A binder at this site on a Citrobacter LysR family transcriptional regulator must cover a mostly helical surface where aliphatic and aromatic side chains lie beside amides and an arginine. The chemical problem is to bury the nonpolar parts while giving the polar groups partners. All structures here are modeled, so every effect on binding is a prediction rather than a measurement.

Target sequence: MNISINNILVFAAVMNTGGIVSASYYMNCSPSAVSLSLKKFCTCFPEKLFSREGRCLIPTEEAQLLYNDISPAIRNLLYAMTSSTDISSTAVEQIS

Starting antibody Fv: VH: EVQLVESGGGLVQPGGSLRLSCAASGYTFSSHRINWVRQAPGKGLEWVGWILPGTGVTTYAADFKRRFTFSLDTSKSTAYLQMNSLRAEDTAVYYCAKGLLLPFGFPSGFDVWGQGTLVTVSS VL: DIQMTQSPSSLSASVGDRVTITCSASQDIYYDLNWYQQKPGKAPKVLIYFVRKLQSGVPSRFSGSGSGTDFTLTISSLQPEDFATYYCQQEFGNIATFGQGTKVEIK

A model of the two together, with the target as the first chain:
Amino acid sequence: MNISINNILVFAAVMNTGGIVSASYYMNCSPSAVSLSLKKFCTCFPEKLFSREGRCLIPTEEAQLLYNDISPAIRNLLYAMTSSTDISSTAVEQIS
Amino acid sequence: EVQLVESGGGLVQPGGSLRLSCAASGYTFSSHRINWVRQAPGKGLEWVGWILPGTGVTTYAADFKRRFTFSLDTSKSTAYLQMNSLRAEDTAVYYCAKGLLLPFGFPSGFDVWGQGTLVTVSS
Amino acid sequence: DIQMTQSPSSLSASVGDRVTITCSASQDIYYDLNWYQQKPGKAPKVLIYFVRKLQSGVPSRFSGSGSGTDFTLTISSLQPEDFATYYCQQEFGNIATFGQGTKVEIK
């Protein structure tokens, strides 16, 4: 029950980018921080969410099903927080 | 200035191979997907797939995954599209395009495109 | 695969007209919908991403709306430079599909 929003976002980033190192680039944090957050997320579920295949971290079918339920909710939050106009990109002048 | 420049198009016989290049500049190459999109003469846009240069992770549209392969030369900020077993229906202008990213790695549109390179598959 | 169907396939309108282009997905794609403009002989350019976000440099007469399966691109007052083909594009599941395109002609 004690899942932080950050742990959920790390799980989504791992699923979106294909791994812990790749997710760390997009989360702007260390791979070890991503790994810790992912472990915390995974302990909240009885099913195994990832397996190892050689050096690769492979999502299970359960992880994919969980991601399919979670990712629309995250995108809905992102949608609510974004404007129809990207003034930070179009305001090449001084918007201080 | 963010730029993408495709090259390597040309005339090739059916069954042949061709490698296209996409040279990127003006942004952090590793941070954004490179998408490949083609457009047959007089037709619409068709997505081929993407590669993430920072990790080498790829995704292909189902129709292409057996014959087309993405690769990178990160020292040159260049992505490649290797096309094998080419057919007449592969005749198209091929674009590369830089992906936008929303937070946490969610994709959102292709914000910079190259001008394209023409591939003609004809005997 | 997710199919994207645009309507109409072409239209003619006068300068100053309000133009509406629709795009329907074969399944729920939530908010993973973008719009592109392409002029003859040129590469496409993104107009709108994430349903309603205007790309930098795109005039405010362009707007997008919708969710789920049904989406709309609106040009509130058509200008001569808006003569082009418009494509919608879904990105749900890290896979992309374009609509067939809508050709907009100025009367």

Heavy- and light-chain residues carry the prefixes H: and L:, and target residues carry none. Numbering is sequential along each chain. Each candidate is compared with the parent, the best design up to that point.

The first candidate combines H:Arg33→Met, at a position without steady contact, with H:Phe106→Tyr in CDR-H3, where phenylalanine lies against Asn16, Ser71, Ile74, Arg75 and Leu78. Predicted binding goes down. The methionine grazes Asn16, while the tyrosine hydrogen-bonds to Arg75 but otherwise keeps only Leu78. Its hydroxyl may fit this pocket poorly.

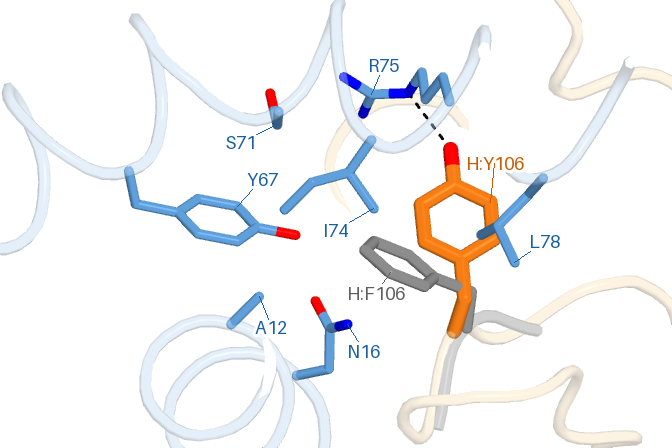
H:Phe106→Tyr near target Asn16, Ile74, Arg75 and Leu78, with the old side chain gray, the new one orange and target residues blue. Each close-up shows one of several predicted models, with close polar atoms joined by dashes; a bond that most other predictions lack is treated as absent in the text.

H:Leu52→Phe changes a residue brushing Thr17, and L:Tyr31→Phe one resting on Asn76 and Tyr79. Per the model, recognition probably stays about the same, and the parent is retained. H:Phe52 reaches Tyr26, and L:Phe31 keeps both neighbors, suggesting that the lost hydroxyl matters little.

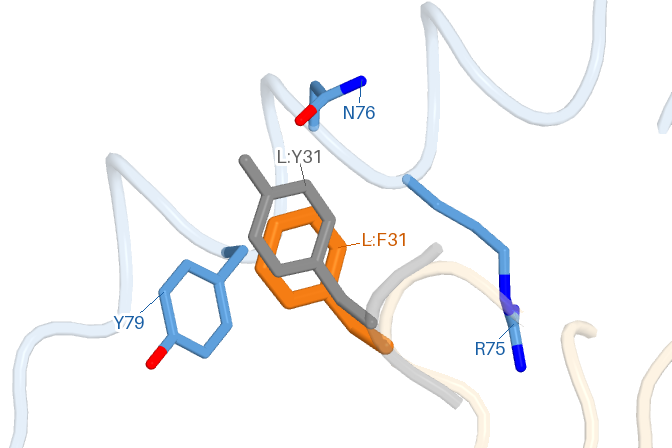
L:Tyr31→Phe near target Arg75, Asn76 and Tyr79.

L:Tyr31→Asn alters that same contact with Asn76 and Tyr79, alongside L:Lys53→Leu, where lysine meets Thr82. The pair is predicted to improve binding and becomes the parent. The asparagine keeps only Tyr79, while the leucine spans Thr82 and Val92, plausibly a better nonpolar match than lysine. H:Thr55 and H:Val57 also reach Pro59.

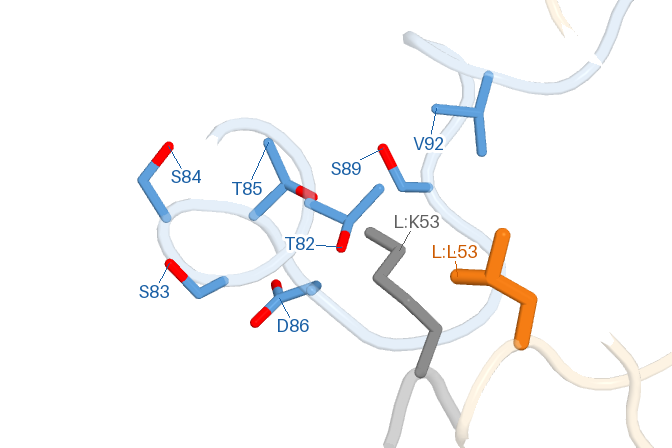
L:Lys53→Leu near target Thr82, Ser89 and Val92.

Four replacements come together: H:Leu101→Arg, H:Leu102→Pro, H:Pro103→Gly and L:Val51→Ala. The old residues respectively contact Tyr26, skim Tyr26 and Val92, cover Leu78 and Val92, and touch Tyr79. The predicted outcome is a large decline. No reliable bound arrangement emerges, so contacts cannot explain it, though moving a proline and adding glycine could reshape CDR-H3.

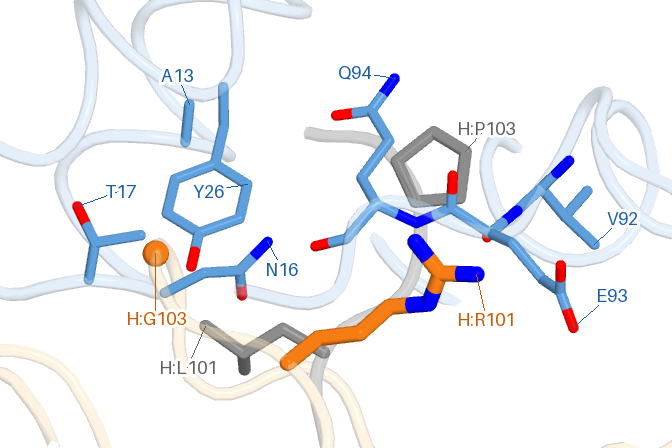
H:Pro103→Gly and H:Leu101→Arg, overlaid on the parent's pose, near target Asn16, Tyr26 and Val92.

H:Gly99→Ala and L:Gln55→Phe affect positions with no persistent target contact. Modeled binding goes up, and both are carried forward. Neither new residue engages the target, leaving the gain unexplained by contacts; better support for the loops is one possibility.

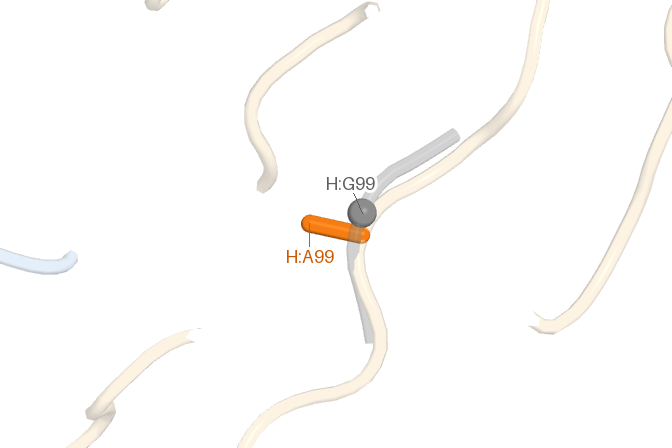
H:Gly99→Ala, with no target residue close enough to draw.

In CDR-H2, H:Leu52→Arg and H:Thr55→Ile replace residues lying on Thr17 and Gly18, and on Gly18 and Pro59, respectively. They accompany H:Phe104→Tyr, whose original ring contacts Leu9, Met27 and Leu78, and H:Phe106→Ile in the pocket around Ile74. The model indicates that recognition is probably severely impaired. H:Arg52 keeps its neighbors and H:Ile55 shifts to Cys56 and Ile58, but H:Tyr104 loses Leu78 and H:Ile106 retains only Arg75. Reduced nonpolar burial is a likely cause.

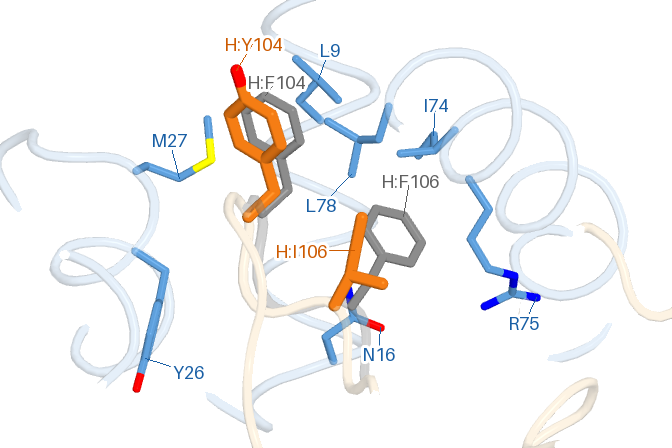
H:Phe104→Tyr and H:Phe106→Ile near target Leu9, Met27, Arg75 and Leu78.

Another candidate joins H:Ser30→Thr, at the edge of Thr17; H:Thr55→Ser, against Gly18 and Pro59; L:Glu91→Asp, previously without stable contact; and L:Asn94→Gln, where asparagine hydrogen-bonds to Asn68. This set probably improves binding in the model and becomes the parent. H:Thr30 still grazes Thr17, H:Ser55 keeps Gly18, and L:Gln94 moves onto Tyr67. L:Asp91 forms a salt bridge with Arg75, which L:Asp32 already pairs with. The shorter acid may be better placed, although its contribution is not isolated.

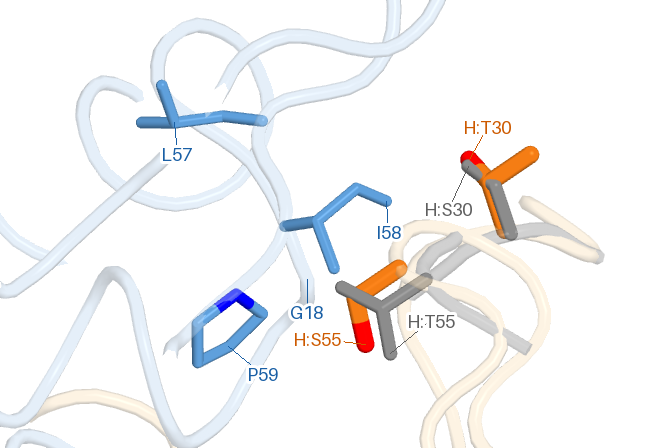
H:Thr55→Ser and H:Ser30→Thr, with target Gly18, Ile58 and Pro59.

H:Thr30→Asp and H:Ser108→Tyr change residues that brush Thr17 and Arg75, respectively. With them come L:Asn31→Phe, on Tyr79, and L:Ser56→Ile, off the interface. The computed outcome is a decline. H:Tyr108 leans on Arg75 and L:Phe31 adds Asn76, while the other two make only glancing contact. However, H:Pro103 leaves Leu78 and L:Arg52 loses its hydrogen bond to the Thr82 backbone, so added bulk may displace existing interactions.

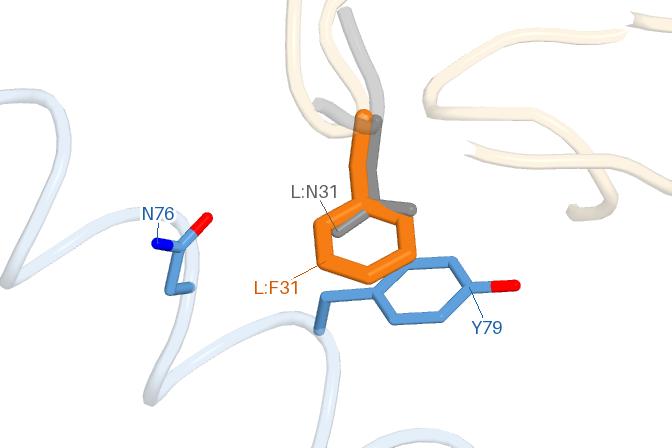
L:Asn31→Phe near target Asn76 and Tyr79.

H:Leu102→Thr, H:Pro103→Tyr, L:Phe50→Gln and L:Ser56→Arg are tested together. The leucine grazes Arg75, the proline rests on Leu78, the phenylalanine covers Arg75, Leu78 and Tyr79, and the serine has no steady partner. Predicted binding falls. H:Thr102 and H:Tyr103 only skim Tyr26 and Leu78, and neither new light-chain residue holds a contact. L:Arg52 also loses its hydrogen bonds to Thr82. Uncovering the patch around Leu78 probably contributes.

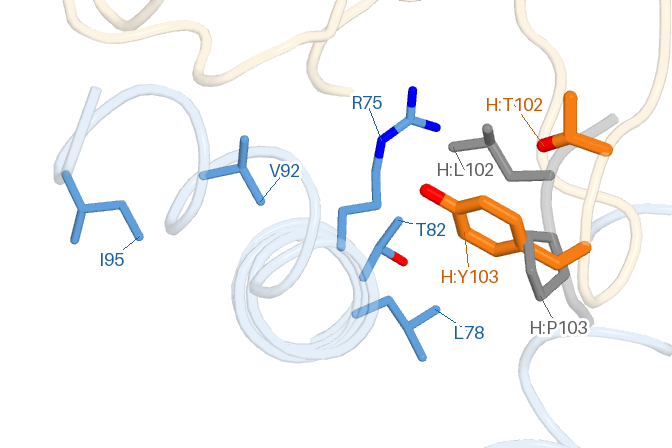
H:Pro103→Tyr and H:Leu102→Thr near target Arg75, Leu78 and Val92.

H:Ser55→Tyr and H:Leu101→Arg alter contacts with Gly18 and Tyr26, respectively. They are combined with L:Asp32→Glu, at a salt bridge to Arg75, and the noncontacting L:Ser56→Gln. According to the model, recognition probably suffers greatly. Yet the salt bridge persists, and H:Arg101 keeps Tyr26 while hydrogen-bonding to Ser96. H:Tyr55 moves to Val21 and Ser22, and H:Val57 loses Pro59, hinting that a large ring displaces CDR-H2.

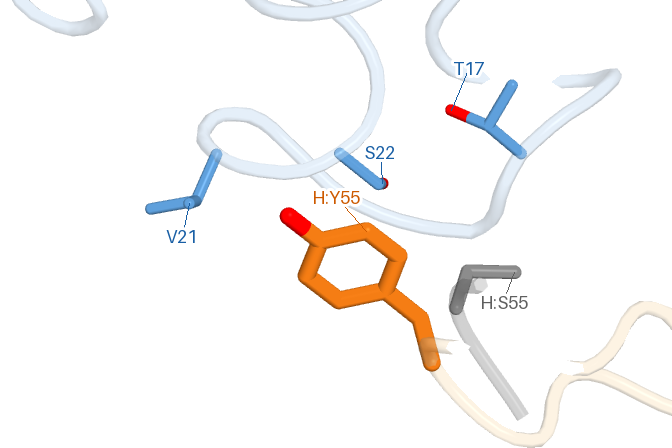
H:Ser55→Tyr, with the parent overlaid on the new pose, near target Thr17, Val21 and Ser22.

H:Leu102→Phe, at the fringe of Arg75, is paired with H:Phe104→Ile, where the ring contacts Leu9, Met27 and Leu78 and the backbone hydrogen-bonds to Asn16. The pair is expected to impair binding sharply. The isoleucine keeps all those partners, and H:Phe102 reaches Leu78 as H:Pro103 loses it. These contacts do not explain so large a drop, though a branched chain may fill the space less well than a flat ring.

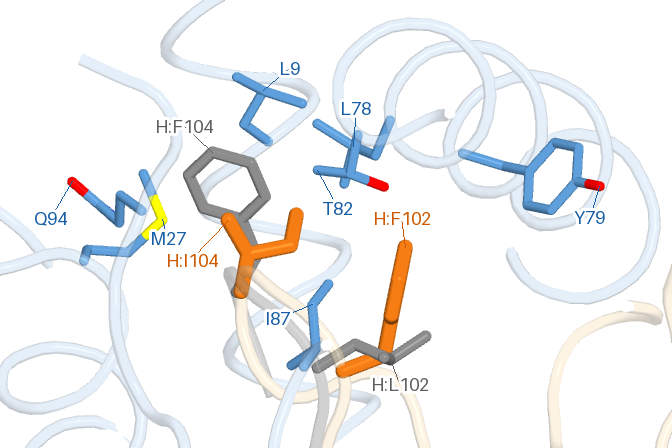
H:Phe104→Ile and H:Leu102→Phe near target Leu9, Met27 and Leu78.

H:Ser31→Tyr changes a residue skirting Asn16, Thr17 and Ser22, while H:Phe106→Arg removes the ring among Ala12, Asn16, Ser71, Ile74, Arg75 and Leu78. The modeled result is a steep decline. The tyrosine settles on Ser22. The arginine hydrogen-bonds to Ser71 but brings positive charge beside Arg75, which loses both its salt bridge to L:Asp91 and its hydrogen bond to the H:Pro107 backbone. Repulsion probably compounds the lost packing.

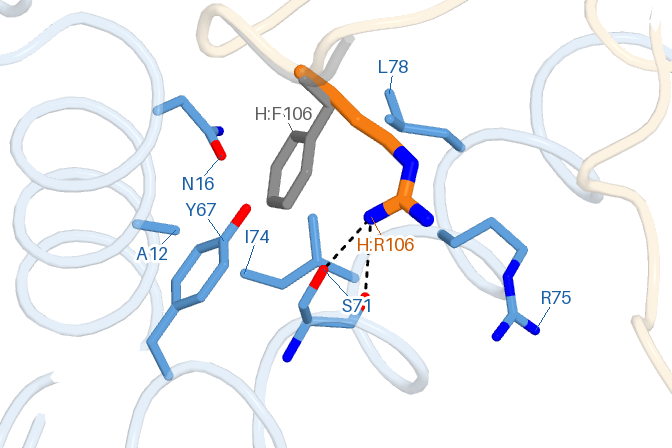
H:Phe106→Arg near target Ser71, Ile74, Arg75 and Leu78.

H:Phe106→Gly removes the same pocket-filling ring, and L:Asn31→Gly removes a side chain lying on Tyr79. Computed binding goes down. L:Gly31 scarcely reaches Tyr79, the H:Gly106 backbone hydrogen-bonds to Tyr26, and H:Phe104 loses Asn16 and Leu78. The loop appears to rearrange without its anchor.

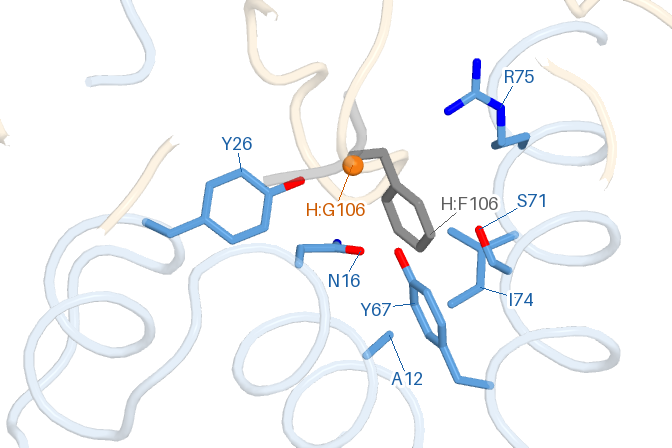
H:Phe106→Gly near target Asn16, Tyr26, Ile74 and Arg75.

H:Phe104→Lys and H:Phe106→Leu replace the rings facing Leu9 and Met27, and Ala12 and Ile74, respectively. In the model, recognition probably weakens greatly. The lysine keeps only Met27, and the leucine holds Ile74, Arg75 and Leu78 but misses Ala12, Asn16 and Ser71. A charged amine likely suits the first pocket poorly, while leucine underfills the second.

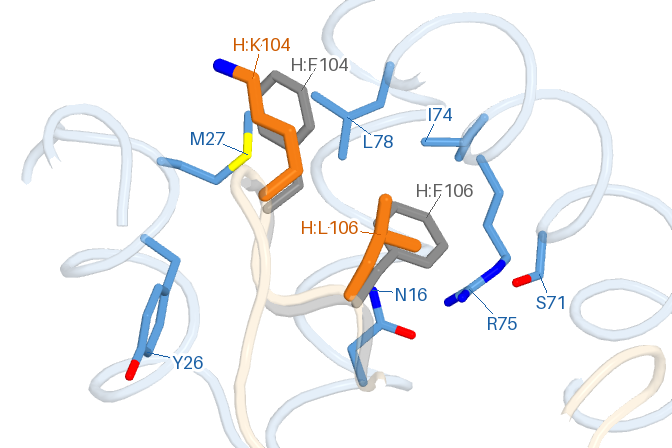
H:Phe106→Leu and H:Phe104→Lys near target Met27, Ile74, Arg75 and Leu78.

L:Tyr30→Phe and L:Leu54→Tyr change residues that graze Asn76 and Ser89, respectively, while H:Leu100→Phe and L:Phe55→Leu change residues without steady contact. The set is predicted to impair binding. L:Phe30 gains a backbone hydrogen bond to Asn76, H:Phe100 brushes Glu93, and the other two make no lasting contact. Both H:Pro103 and L:Phe50 lose Leu78, suggesting an indirect disturbance of the central packing.

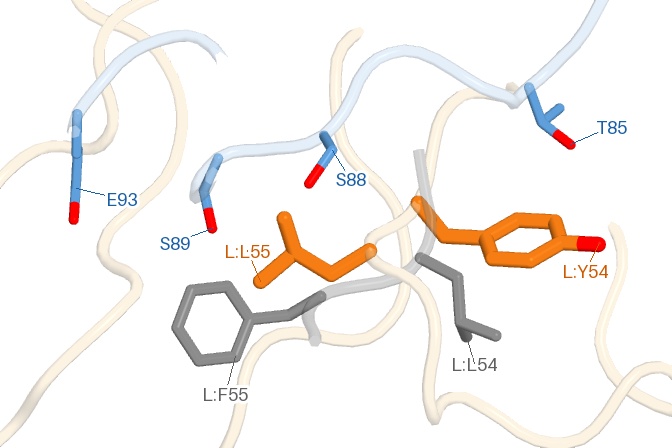
L:Leu54→Tyr and L:Phe55→Leu near target Thr85, Ser89 and Glu93.

The best design carries H:Ser30→Thr, H:Thr55→Ser, H:Gly99→Ala, L:Tyr31→Asn, L:Lys53→Leu, L:Gln55→Phe, L:Glu91→Asp and L:Asn94→Gln. It is predicted to bind far better than the starting antibody, with a confidently modeled interface.

Final sequence: VH: EVQLVESGGGLVQPGGSLRLSCAASGYTFTSHRINWVRQAPGKGLEWVGWILPGSGVTTYAADFKRRFTFSLDTSKSTAYLQMNSLRAEDTAVYYCAKALLLPFGFPSGFDVWGQGTLVTVSS VL: DIQMTQSPSSLSASVGDRVTITCSASQDIYNDLNWYQQKPGKAPKVLIYFVRLLFSGVPSRFSGSGSGTDFTLTISSLQPEDFATYYCQQDFGQIATFGQGTKVEIK

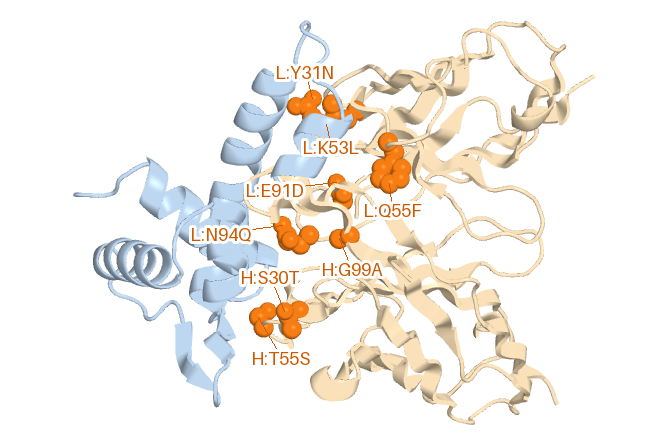
The final complex, with the target pale blue, the binder pale orange and side chains that differ from the start as orange spheres.

Because replacements come in groups, individual preferences remain inferences. The predictions favor phenylalanine at H:104, against Leu9 and Met27, and at H:106, between Ala12, Ile74 and Arg75; every candidate altering either fares worse. They also favor covering Leu78 with H:Pro103 and L:Phe50, and surrounding Arg75 with short acids at L:32 and L:91. Around this core, they favor leucine at H:101 against Tyr26, leucine at L:53 against Thr82 and Val92, arginine at L:52 hydrogen-bonding to Tyr79 and Thr82, and a small side chain at H:55 beside Gly18. The modeled designs argue against positive charge in either phenylalanine pocket, reshaping CDR-H3, and peripheral bulk that gains contacts at the expense of packing on Leu78.